A tyrosine at the end of a strand marked the site on this target, an Actinomycetota thioesterase. The strand offered backbone for pairing, and a neighbouring helix offered a partly nonpolar face. The binder was a 70-residue miniprotein.

Target sequence: MSGQVRTTIGVRWADLDALGHVNNATFLTYLEEARDAFMRQTLGDVFLDMVIVRIEIDYRAEIPAGTSNVEVTCALESIGTSSIRTREQILLPDGTVAAEAMTVAVVRDREARTSRPWTDDERSALGSIDT

Starting binder: MEKVYRLKEPEFTVDIYRNPDGTLRVDVYLNLPDDQELILTIRQDADKETLERIAEQAIEGGRIVKRQMR

All structures and binding effects were computed with a model, and none was measured.

The target's strand ran from V51 to that tyrosine, Y59, and its helix presented N24, A25, L28, T29, E32 and R35. The binder's fourth strand paired with the target's through I39, T41 and R43, while its helix lay against the target's helix and reached I52. Each candidate was made from the baseline, the best design up to that point.

The candidate with Q57F and Q68V, both in the binder's helix, was predicted to be a far weaker binder than the baseline. Q68 had hydrogen-bonded to the target's E32 and R35. Valine still touched E32 and I52 but lost those bonds, while binder position 57 only grazed the target before and after. A short, branched side chain may have suited position 68 poorly, though the changes were not separated.

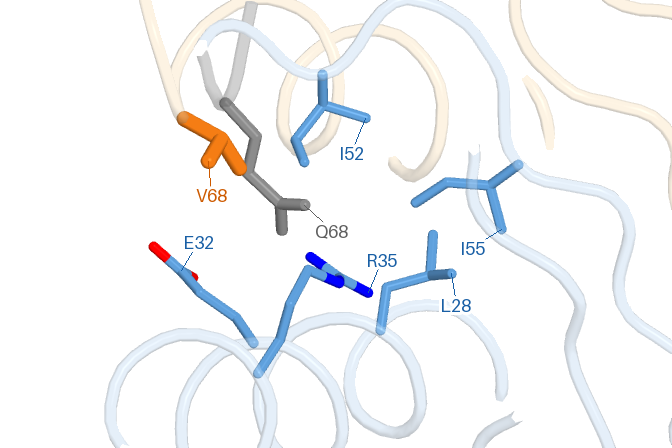
Q68V near the target's L28, E32, R35 and I52, with the old side chain gray, the new one orange and target residues blue. Dashes in these pictures mark polar contacts in a single prediction; only those that persist from model to model count as bonds in the text.

Under R43Y and E49S, predicted affinity held about steady. Tyrosine gave up the salt bridge to the target's D58 but still leaned on that residue and kept the backbone bonds to I57 and Y59. The binder's loop position 49 lost only a faint touch on the target's L19. The salt bridge appeared dispensable.

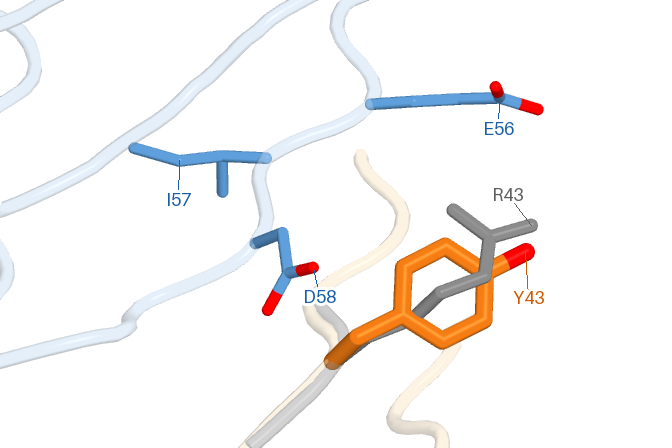
R43Y beside the target's E56, I57 and D58.

The variant carrying I42Y and E60N bound far less strongly than the baseline in the model. Tyrosine met the target's I57 and Y59 as isoleucine had, but the binder's nearby T41 and Q44 lost side-chain contacts, and N60 in its helix only skimmed the target's A25. The bulkier ring may have unsettled the strand.

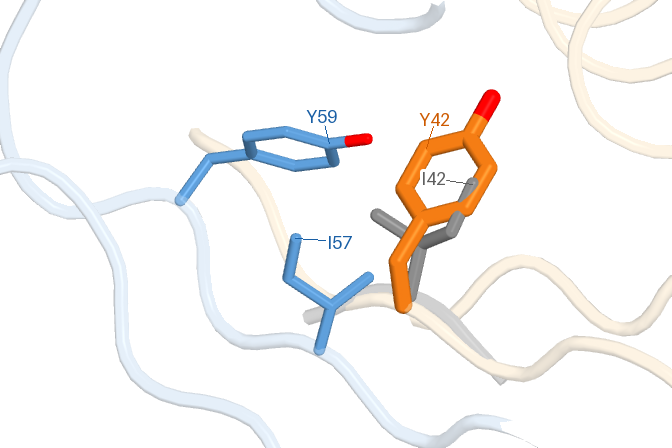
I42Y beside the target's I57 and Y59.

R43H with Q44S made little difference to predicted binding. Histidine exchanged the salt bridge to the target's D58 for a hydrogen bond to E56 and kept the backbone pairing. The smaller serine drew back from the target's Y59. Both side chains at this end of the binder's strand seemed replaceable.

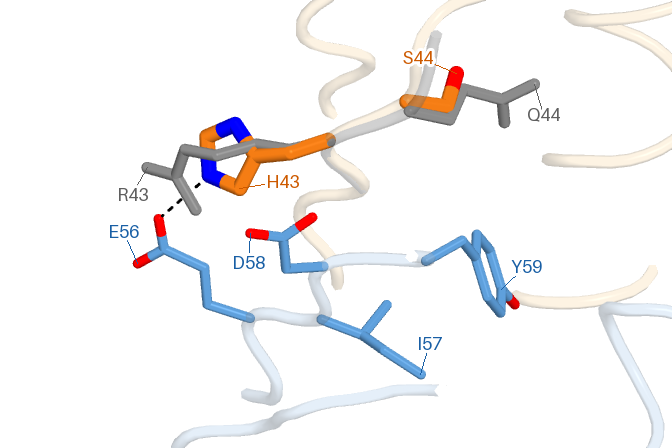
R43H and Q44S along the target's E56, I57, D58 and Y59.

D45P and Q68M together raised predicted binding, and this candidate became the baseline. Methionine lost the hydrogen bonds to the target's E32 and R35, but it lay against L28, E32 and I52 and formed a backbone bond to I52. The loop proline just reached the target's Y59, and the binder's V65 lost contact with I55. A long, flexible, nonpolar side chain plausibly suited the space between L28 and I52, although the proline could have contributed.

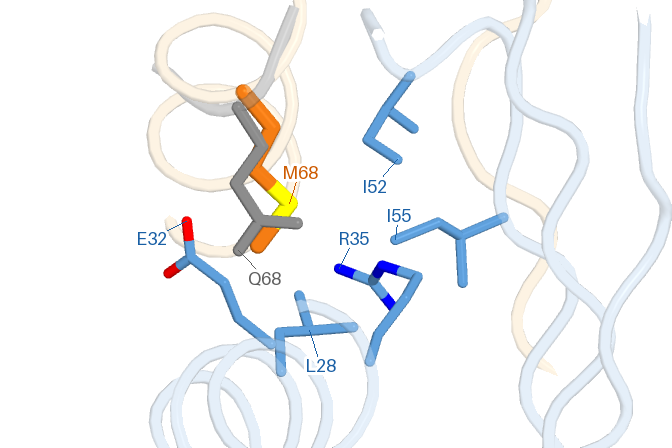
Q68M among the target's L28, E32, R35, I52 and I55.

The binder with R43K and E60W was predicted to be comparable to the baseline, which stayed in place. R43 now formed salt bridges with the target's E56 and D58; lysine made neither but preserved the backbone pairing. Tryptophan rested on the target's A25 as glutamate had, and its extra bulk found no new partner.

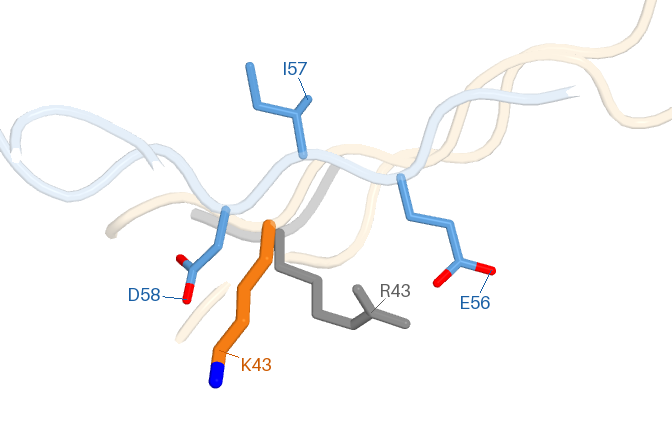
R43K beside the target's E56, I57 and D58.

With L40Y and I42K in the binder's strand, modelled affinity went down. Y40 kept contact with the target's L28, moved from I55 to I57 and hydrogen-bonded to Y59, while K42 lost I57. Elsewhere the binder's L38 and E60 gained hydrogen bonds, but its E49 came near the target's like-charged D17. Placing a charge beside nonpolar I57 may have cost more than the new bonds returned.

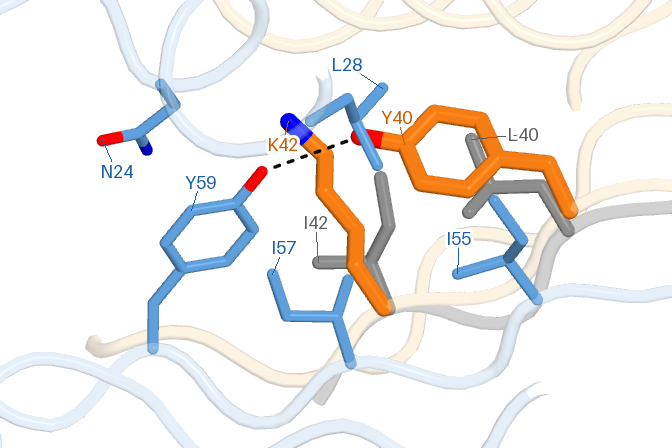
L40Y and I42K near the target's L28, I55, I57 and Y59.

The I39G and I42Q variant was predicted to bind far less strongly, and the model could not place it reliably on the target. I39 had paired with the backbone of the target's I55, and I42 had covered I57 and Y59. Isoleucine favors strand geometry, so flexible glycine may have loosened the pairing while glutamine offered less nonpolar surface.

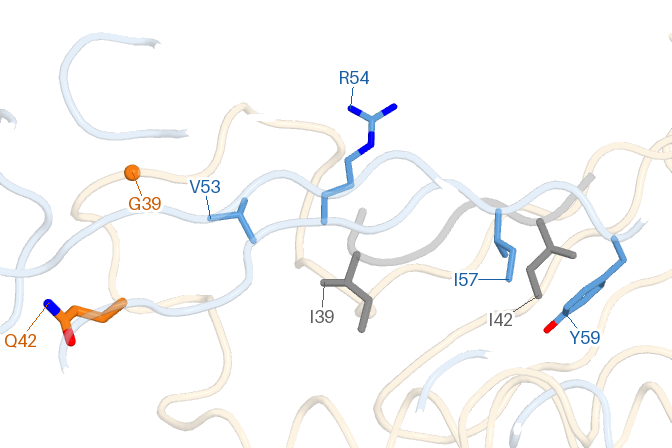
I42Q and I39G near the target's V53, R54, I57 and Y59, with the variant laid onto the earlier design's pose.

The effect of L40V and I42L was a loss in predicted binding. The shorter valine left the target's L28 and scarcely reached I55, whereas leucine kept the contacts with I57 and Y59. The binder's I64 and M68 also came away from L28. Even these conservative changes apparently loosened the nonpolar cluster where strand met helix.

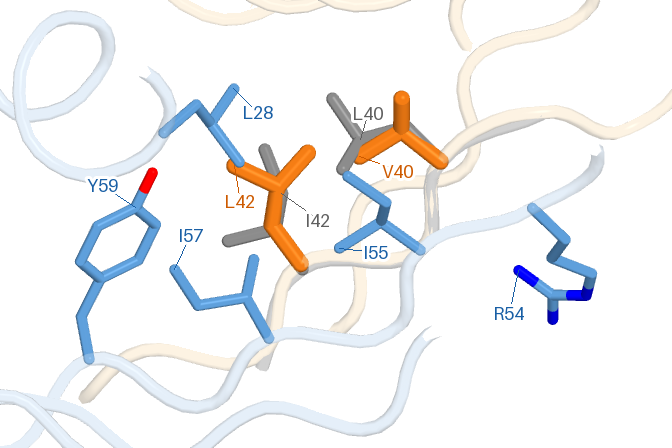
I42L and L40V near the target's L28, I55, I57 and Y59.

L38P and E49L kept computed binding roughly level. The binder's L38 had only brushed the target's V53 and R54, and proline still brushed R54. Leucine in the loop made a glancing contact with the target's L19. Both positions seemed peripheral, which could explain why even proline was tolerated in the strand.

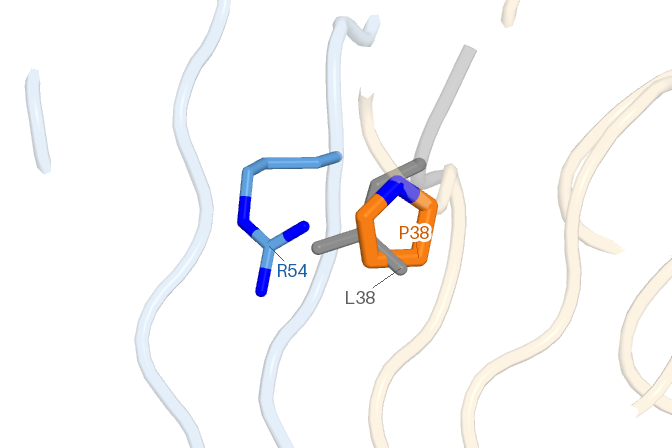
L38P beside the target's R54.

The candidate with T41I and G61Q was a stronger predicted binder and became the baseline. Isoleucine, branched like threonine and well suited to a strand, kept the backbone bonds to the target's I55 and I57 and the contact with E56. In the binder's helix, glycine had hardly reached the target; glutamine settled against A25 and L28 and hydrogen-bonded to Y59. The binder's V65 regained I55, while its L40 lost L28 and its Q44 eased off Y59. Filling the space beside the glycine was a plausible source of the gain, but neither change was tested alone.

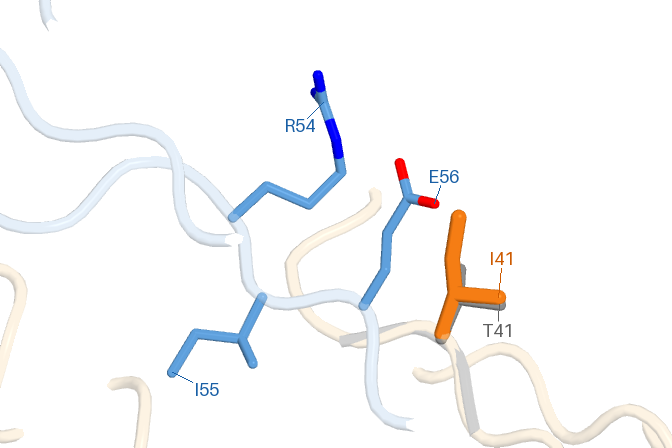
T41I beside the target's R54, I55 and E56.

Under I39R and I64H, predicted affinity fell sharply, and no trustworthy binding arrangement emerged. I64 had sat against the target's A25 and L28, a nonpolar patch that may have suited histidine poorly. Arginine also removed a strand-favoring isoleucine opposite the target's I55. Either change could have been responsible.

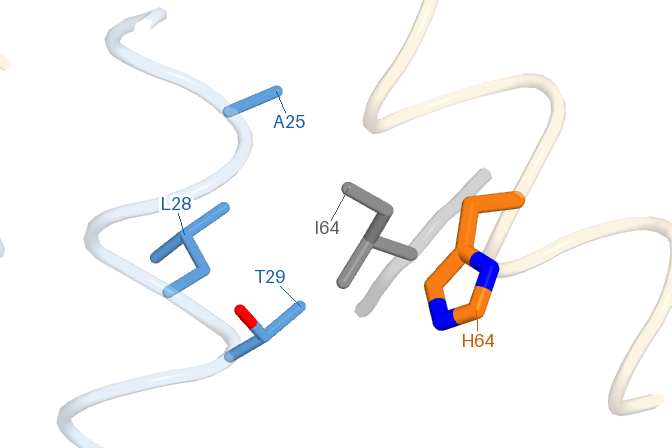
I64H near the target's A25, L28 and T29, with the variant laid onto the earlier design's pose.

The variant with R43V and Q44W bound less strongly in the model. Valine kept the backbone pairing but lost the salt bridge to the target's E56, and tryptophan added contacts with N24 and Y59. Earlier candidates had lost salt bridges here without evident cost, so the contacts did not readily explain the drop.

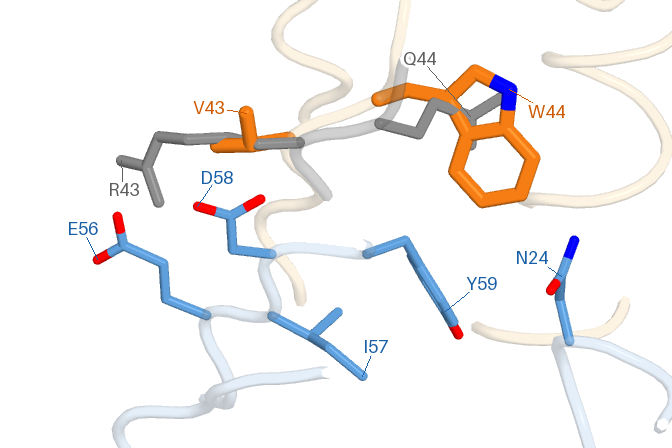
R43V and Q44W near the target's N24, E56, D58 and Y59.

I39Y with R43K brought a large loss in predicted binding. Tyrosine kept the backbone bond to the target's I55 and leaned on R54, but the binder shifted. K43 lost the salt bridge and the backbone bonds to I57 and Y59, and the binder's M68 lost its bond to I52. Since R43K had been tolerated earlier, suspicion fell on I39Y or on the combination.

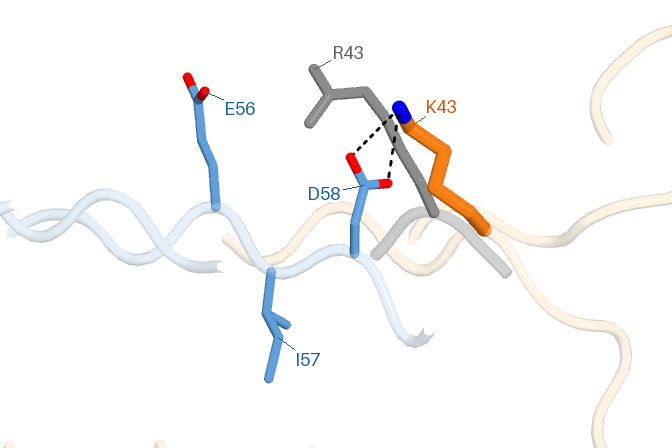
R43K beside the target's E56, I57 and D58.

L38I and M69K lowered predicted binding steeply and left the binder's placement uncertain. Both original residues had touched the target only lightly, L38 at V53 and R54, and M69 at V51, I52, V53 and R108. Lysine may have been unwelcome beside nonpolar residues and an arginine, but such faint contacts did not account for so large a loss.

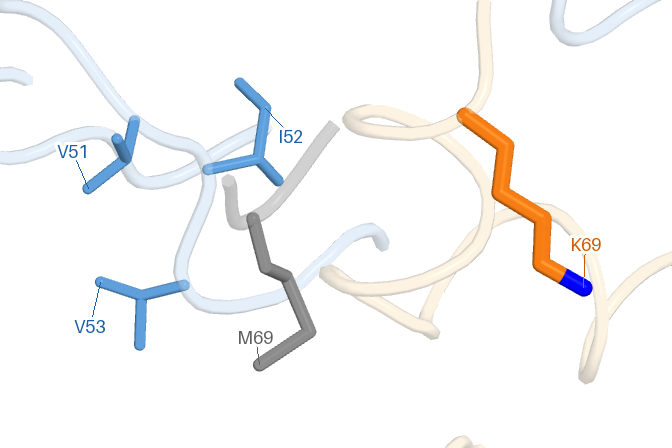
M69K near the target's V51, I52 and V53, with the variant laid onto the earlier design's pose.

The binder with I41F and M68V was predicted to be far weaker than the baseline. Phenylalanine kept the strand contacts, but valine lost the target's L28, E32 and I52 and merely grazed L48. The binder shifted, and its I64 left L28. Valine at 68 had again accompanied a large loss, suggesting that this position needed reach.

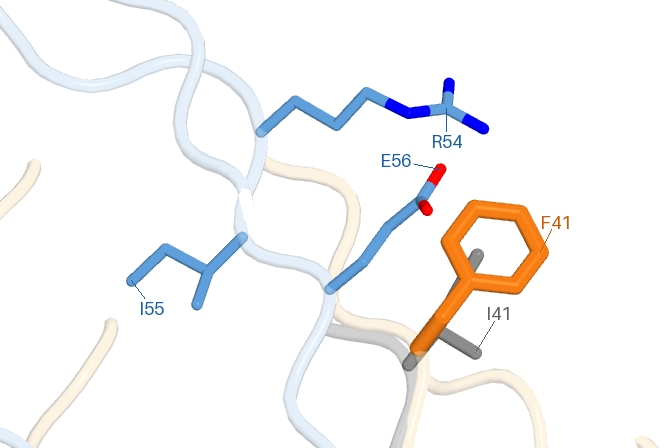
I41F beside the target's R54, I55 and E56.

Under I64L and R70E, computed affinity stayed about the same. Leucine covered the target's A25 and L28 as isoleucine had, although the binder's V65 slipped off I55. The terminal glutamate only skimmed the target's V51 and R108. A similar nonpolar side chain apparently sufficed at 64, and the charge reversal brought no evident benefit.

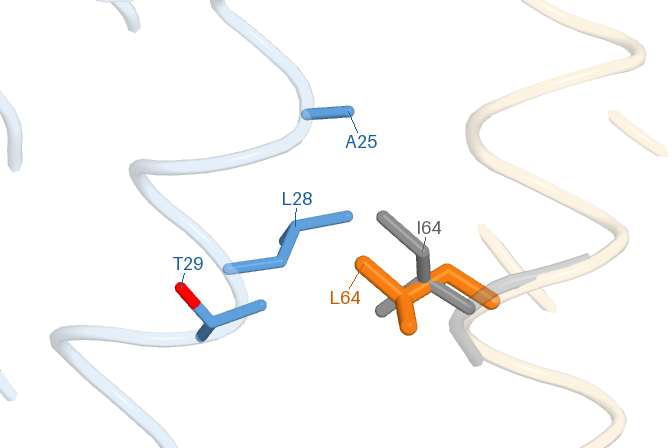
I64L near the target's A25, L28 and T29.

The Q44M and Q61K variant was modelled to bind about as strongly as the baseline. Methionine, like glutamine, hardly reached the target's Y59. Lysine still lay along A25 and L28, added contacts with N24 and Y59, and hydrogen-bonded to N24 instead of Y59. Length may have mattered more at 61 than the particular bond.

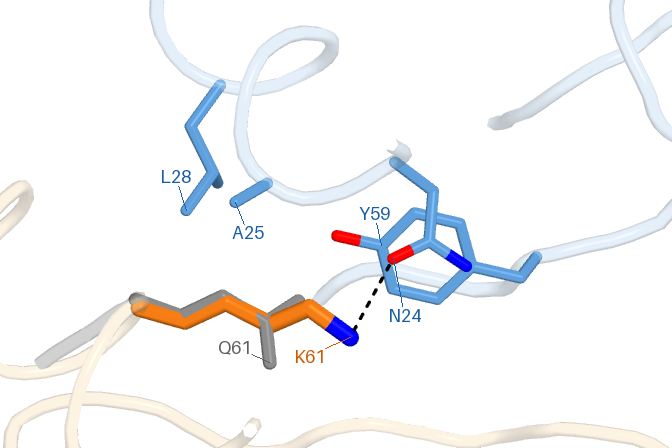
Q61K among the target's N24, A25, L28 and Y59.

The best design overall carried T41I, D45P, G61Q and Q68M. It had a confidently modelled interface and was predicted to bind better than the starting binder.

Final binder: MEKVYRLKEPEFTVDIYRNPDGTLRVDVYLNLPDDQELILIIRQPADKETLERIAEQAIEQGRIVKRMMR

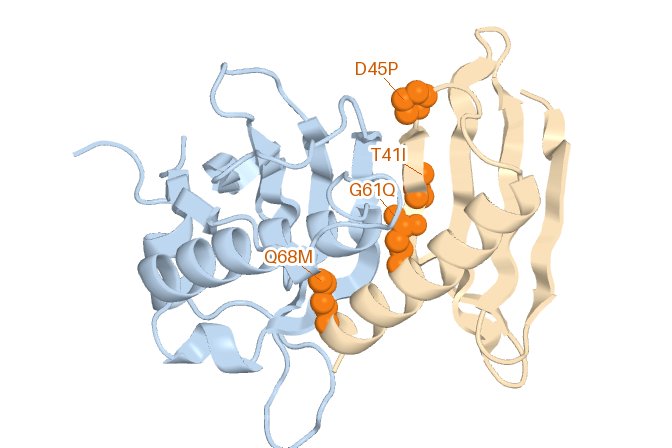
The final complex, with the target pale blue, the binder pale orange and side chains that differ from the start as orange spheres.

The predictions favored a binder strand paired through positions 39, 41 and 43 with the backbone of the target's I55, I57 and Y59. They favored isoleucine at 39, 41 and 42 and leucine at 40, with 40 and 42 covering the target's I55, I57 and Y59. Position 43 accepted several side chains without needing a salt bridge. On the binder's helix, they favored a long side chain with a polar tip at 61 and isoleucine or leucine at 64, both against the target's A25 and L28, along with valine at 65 near I55 and methionine at 68 between L28 and I52. Because changes came in pairs, these preferences remained inferences. The changes to avoid were those that accompanied predicted losses, chiefly replacing I39 or I42, shortening 40 or 68, and putting histidine at 64 or lysine at 69.